A minibinder against the N-terminal domain of mouse glutathione S-transferase theta-1

The binder covers a largely hydrophobic surface on the N-terminal domain of mouse glutathione S-transferase theta-1, where a strand runs beside a helix.

Target sequence: VLELYLDLLSQPCRAIYIFAKKNNIPFQMHTVELRKGEHLSDAFARVNPMKRVPAMMDGGFTLCESVAILLYLAHKYKVPD

Starting binder, 92 residues: MIRGIVVALFAAARSPAYEEHPDFVKSLLSKLIREFRRLLEEGDFERLRAYSTREVRELFEDFMRRPDPEIRRLAREVLEVLDEFEAADAAQ

The target's strand presents Phe61, a loop supplies Glu65, and the helix offers Ala68, Leu71, Tyr72 and His75. All structures and effects here are computed rather than measured. Substitutions are always in the binder, and each design is compared with the template, the best design so far.

The first design changes Met1 to Ser, removing a side chain that lies against target Leu71. In the model, it behaves as a binder equivalent to the template. Ser1 makes no lasting contact, so the methionine's packing seems dispensable.

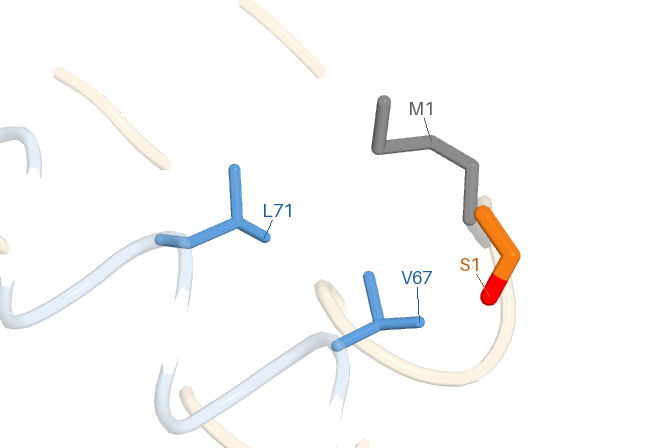
Met1 to Ser near Val67 and Leu71, with the old side chain gray, the new one orange and target residues blue. Here and below, any dashes link polar atoms that lie close in one sampled model; some don't hold up in repeat predictions, and the text doesn't count them.

Next comes Phe24 to Tyr, in the second helix. The phenylalanine nestles against target Leu71, Tyr72 and His75, with a backbone hydrogen bond to His75. On this prediction, binding would be weaker. The variant cannot be placed reliably, but the added hydroxyl may be hard to accommodate in this greasy site.

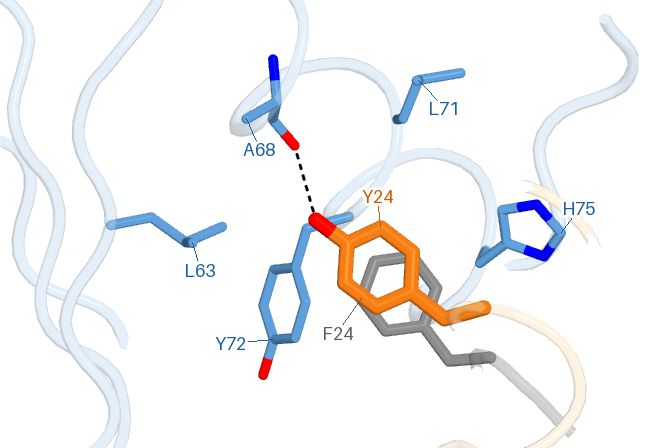
Phe24 to Tyr among target Leu63, Ala68, Leu71, Tyr72 and His75.

Met1 to Gln and Phe24 to Ile together alter two residues resting on target Leu71. The predicted binding call is a large loss. No dependable binding mode emerges. Since serine is tolerated at position 1, I suspect the missing ring, though neither substitution is isolated.

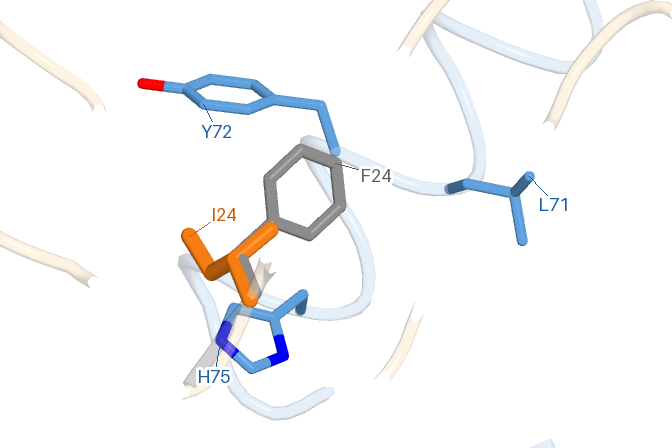
Phe24 to Ile, overlaid on the earlier pose, with target Leu71, Tyr72 and His75.

Phe24 to His puts a different ring in the place beside target Leu71, Tyr72 and His75. This design behaves as a badly compromised binder in the calculation. Its placement is uncertain, but imidazole is smaller and more polar, so aromaticity alone appears insufficient.

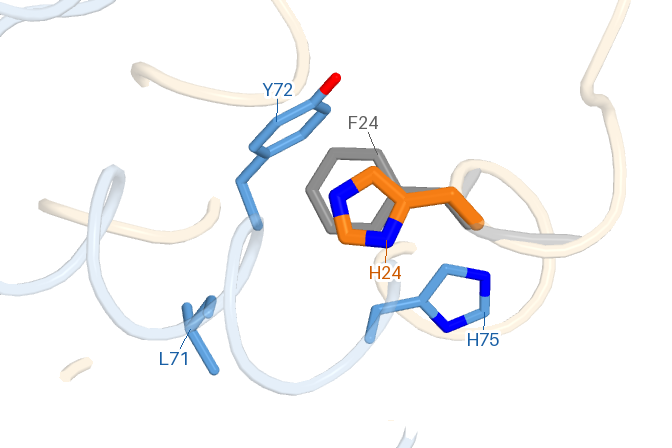
Phe24 to His, overlaid on the earlier pose, with target Leu71, Tyr72 and His75.

In the first helix, Arg3 to Ile is paired with Ala11 to Val. Arg3 grazes target Glu65, and Ala11 sits against Phe61. Binding is predicted to weaken. Without a trustworthy pose, losing the charge near Glu65 and crowding Phe61 are both plausible causes.

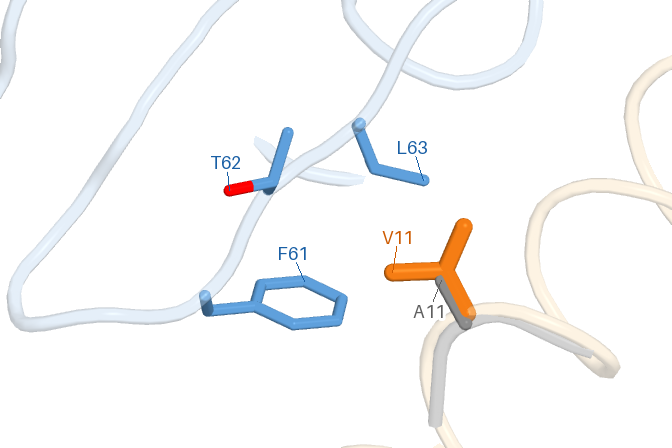
Ala11 to Val, overlaid on the earlier pose, with target Phe61, Thr62 and Leu63.

Ala12 to Ile, at a residue just brushing target Phe61, is combined with Phe24 to Ile, at the contact with the target helix. The computed call is a large loss. The model finds no convincing arrangement. Both designs with Ile24 fare badly, which suggests, without proving, that a branched chain cannot replace the flat ring.

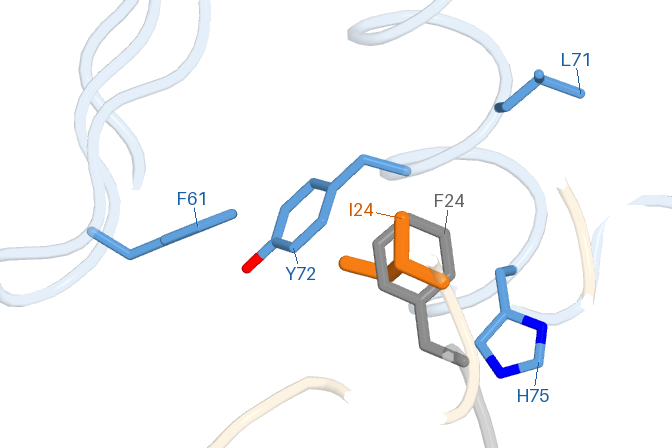
Phe24 to Ile beside target Phe61, Leu71, Tyr72 and His75.

Asp23 to Ser changes a second-helix residue that only skims target His75. The variant is modelled as an improved binder. Ser23 hydrogen bonds to His75, probably because its small hydroxyl fits where the carboxylate does not. This becomes the template.

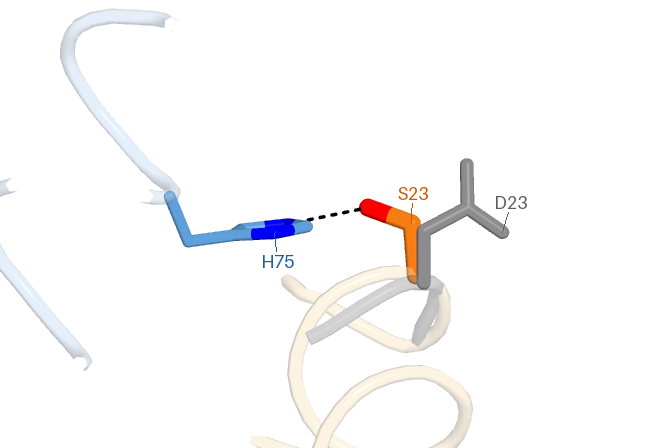
Asp23 to Ser beside target His75.

Ala17 to Glu falls in the loop between the first two helices, where the alanine now lightly touches target Phe61. The prediction is for stronger binding. Glu17 lies against target Gly60, so the benefit may come from reach rather than charge. The template now carries Ser23 and Glu17.

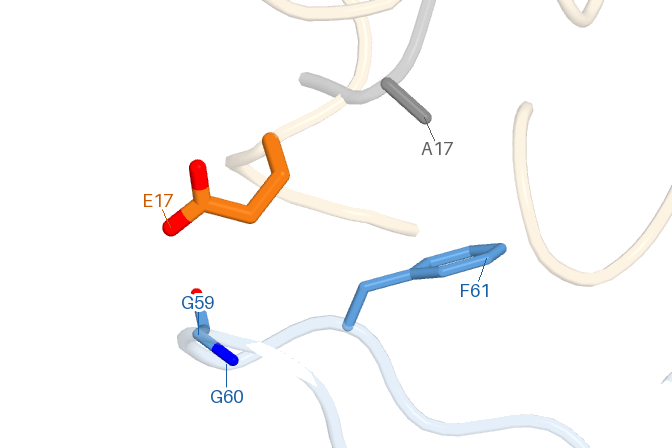
Ala17 to Glu beside target Gly59, Gly60 and Phe61.

Glu17 to Tyr comes with Phe24 to Met. Glu17 rests on target Gly60, while Phe24 now touches Phe61 as well as Leu71, Tyr72 and His75. The call is a large predicted loss. The pose is unreliable; flexible methionine may be a poor stand-in for the ring, but Tyr17 could share the blame.

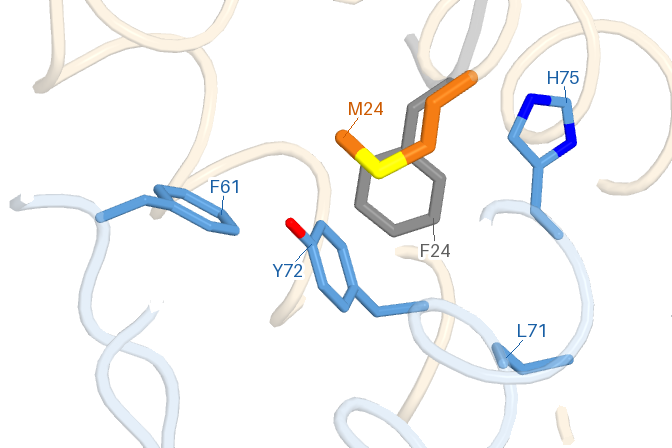
Phe24 to Met among target Phe61, Leu71, Tyr72 and His75.

Ala50 to Leu is in the third helix, where the alanine has no steady partner on the target. The design behaves much like the template in the model. Leu50 also stays clear of the interface, which probably explains the indifference.

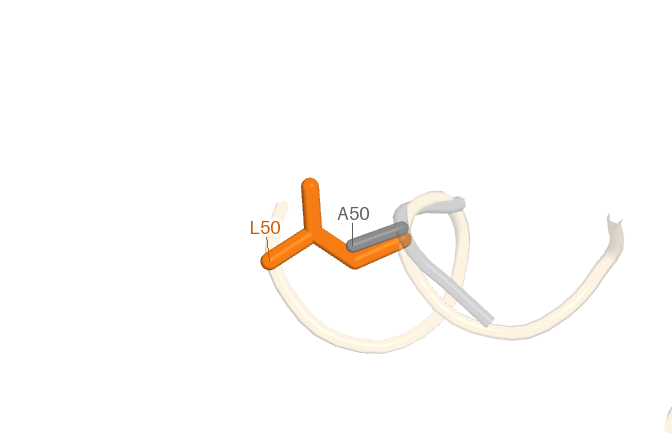
Ala50 to Leu, with no target residue close enough to draw.

Ala8 to Gly is made with Ser15 to Asn. Ala8 brushes target Leu63 and Ala68, and Ser15, in the loop, leans on Phe61. On this prediction, binding would weaken. Both new residues keep those contacts, while binder Tyr18 reaches Phe61 and Glu17 leaves Gly60. Glycine may loosen the helix, or asparagine may shift the loop.

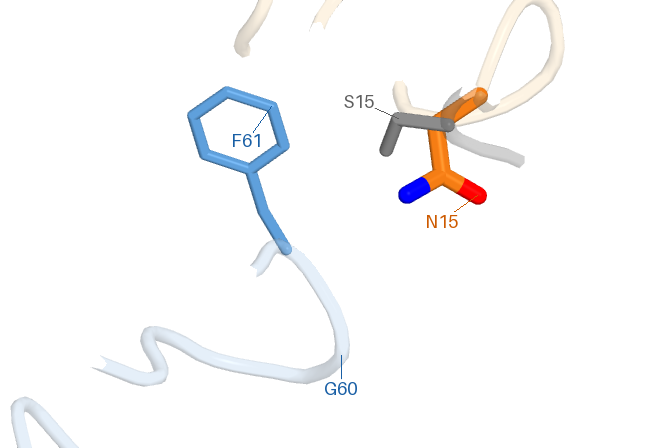
Ser15 to Asn beside target Gly60 and Phe61.

Arg47 to Glu reverses a third-helix charge that makes no regular target contact. The computed call is essentially no change. Glu47 is likewise out of reach. Binder Glu17 slips off target Gly60 here too, so that contact alone may not be decisive.

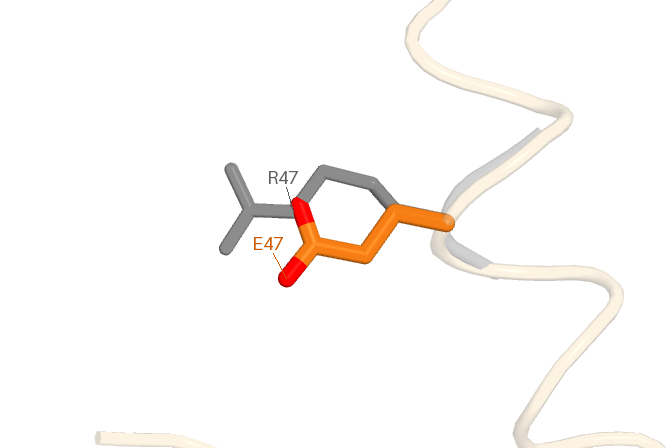
Arg47 to Glu, with no target residue close enough to draw.

Ile2 to Val trims a first-helix residue with no persistent target contact. The variant is predicted to be about equivalent to the template. Val2 finds no partner either, so the lost carbon presumably matters little.

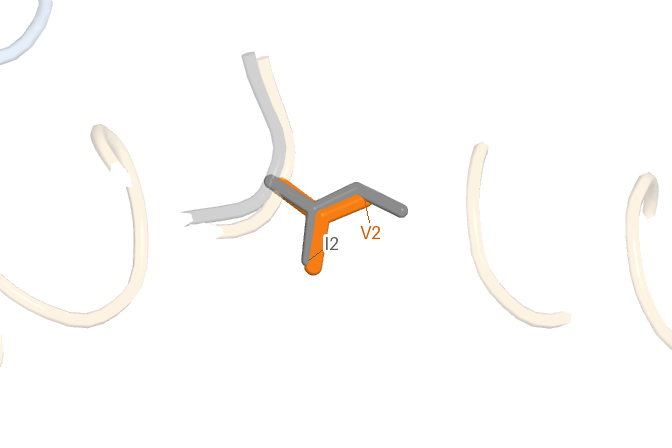
Ile2 to Val, with no target residue close enough to draw.

Glu17 to Ala, at the contact with target Gly60, is paired with Glu20 to Asn, at a second-helix residue that does not engage the target. Predicted binding is weaker. Ala17 settles on Phe61 and Asn20 stays free, while binder Met1, Val7 and Ala11 lose their packing on Leu71, Ala68 and Phe61, respectively. This fits the earlier preference for Glu17, although Asn20 may contribute.

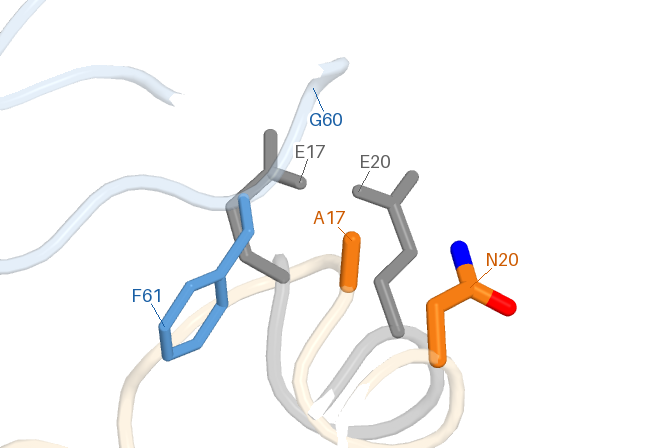
Glu17 to Ala and Glu20 to Asn near target Gly60 and Phe61, with the old binder overlaid on the new pose.

Met1 to Trp enlarges the residue lying on target Leu71. The modelled call is a loss. Trp1 still touches Leu71, so the contacts do not explain it; the bulky indole may simply fit awkwardly.

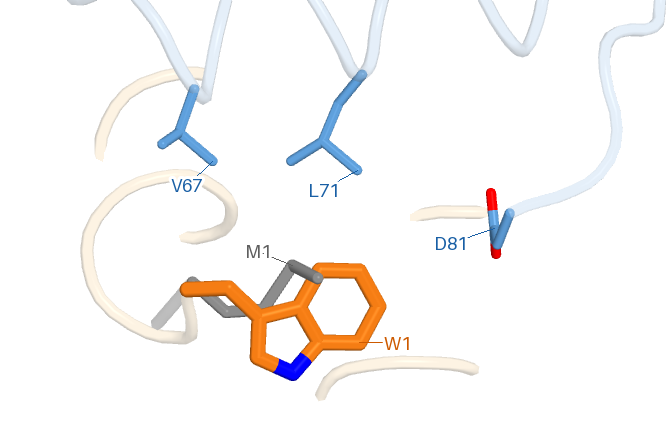
Met1 to Trp near target Val67, Leu71 and Asp81.

Glu20 to Arg and His21 to Leu change neighbors in the second helix. Glu20 has no steady contact, and His21 grazes target Tyr72. The design behaves as an improved binder in the model. Leu21 packs against target Phe61 while Arg20 remains unengaged. Hydrophobic packing is the likelier explanation, though the two substitutions are not separated. Both join the template.

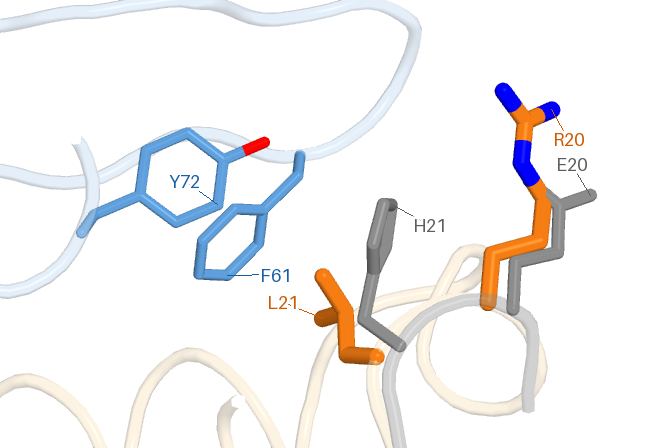
His21 to Leu and Glu20 to Arg, with target Phe61 and Tyr72.

Arg47 to Glu, still away from the interface, is tried on this new template. Binding is predicted to be about the same. Glu47 touches nothing on the target, and although binder Arg3 approaches the like charge of target Arg52, there is no evident cost.

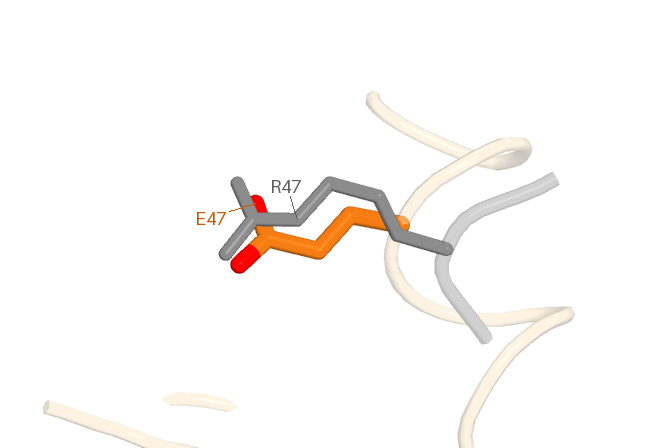
Arg47 to Glu on the new template, with no target residue close enough to draw.

Leu21 to Phe alters the side chain packed against target Phe61. The predicted call is a loss. Phe21 keeps that contact, but binder Glu17 comes away from Gly60 and Phe61, and Phe24 from Phe61. The larger ring probably displaces its neighbors.

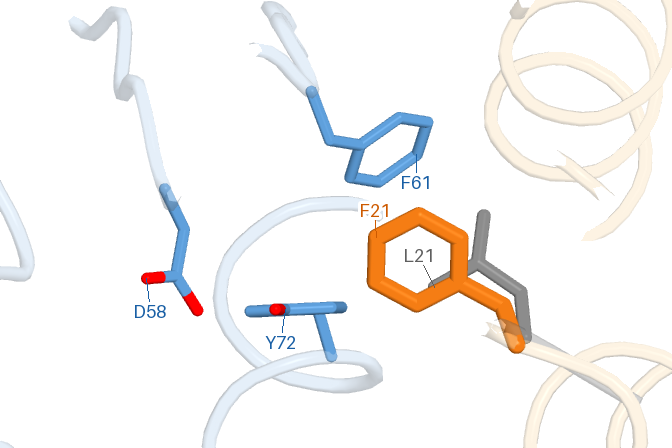
Leu21 to Phe near target Asp58, Phe61 and Tyr72.

The best design overall carries Ala17 to Glu, Glu20 to Arg, His21 to Leu and Asp23 to Ser. It is predicted to bind far better than the start, with a confidently modelled interface.

Final sequence: MIRGIVVALFAAARSPEYERLPSFVKSLLSKLIREFRRLLEEGDFERLRAYSTREVRELFEDFMRRPDPEIRRLAREVLEVLDEFEAADAAQ

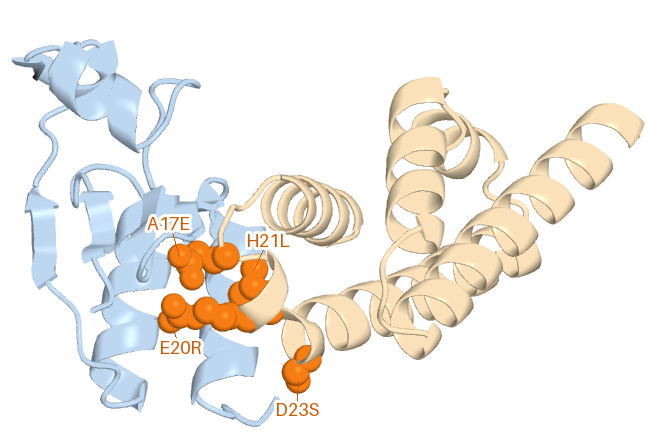
The final complex, target pale blue and binder pale orange, with side chains that differ from the start as orange spheres.

For this target, the predictions favor phenylalanine at binder position 24, set among target Phe61, Leu71, Tyr72 and His75, with serine at 23 hydrogen bonding to His75. Around target Phe61 they favor small residues at 11 and 15, glutamate at 17 reaching Gly60, and leucine at 21, which arrives together with Arg20. In the final model, binder Arg3 forms a salt bridge with target Glu65, Val7 rests on Glu65 and Ala68, and Leu28 and Lys31 cover Leu71, though none of these is tested alone.

The predictions argue against replacing Phe24, even with another ring, and against bulky aromatics at 1 or 21. Paired substitutions also caution against enlarging Ala11 or Ser15 and against glycine at 8. Positions 2, 47 and 50 tolerate what is tried but offer no predicted gain.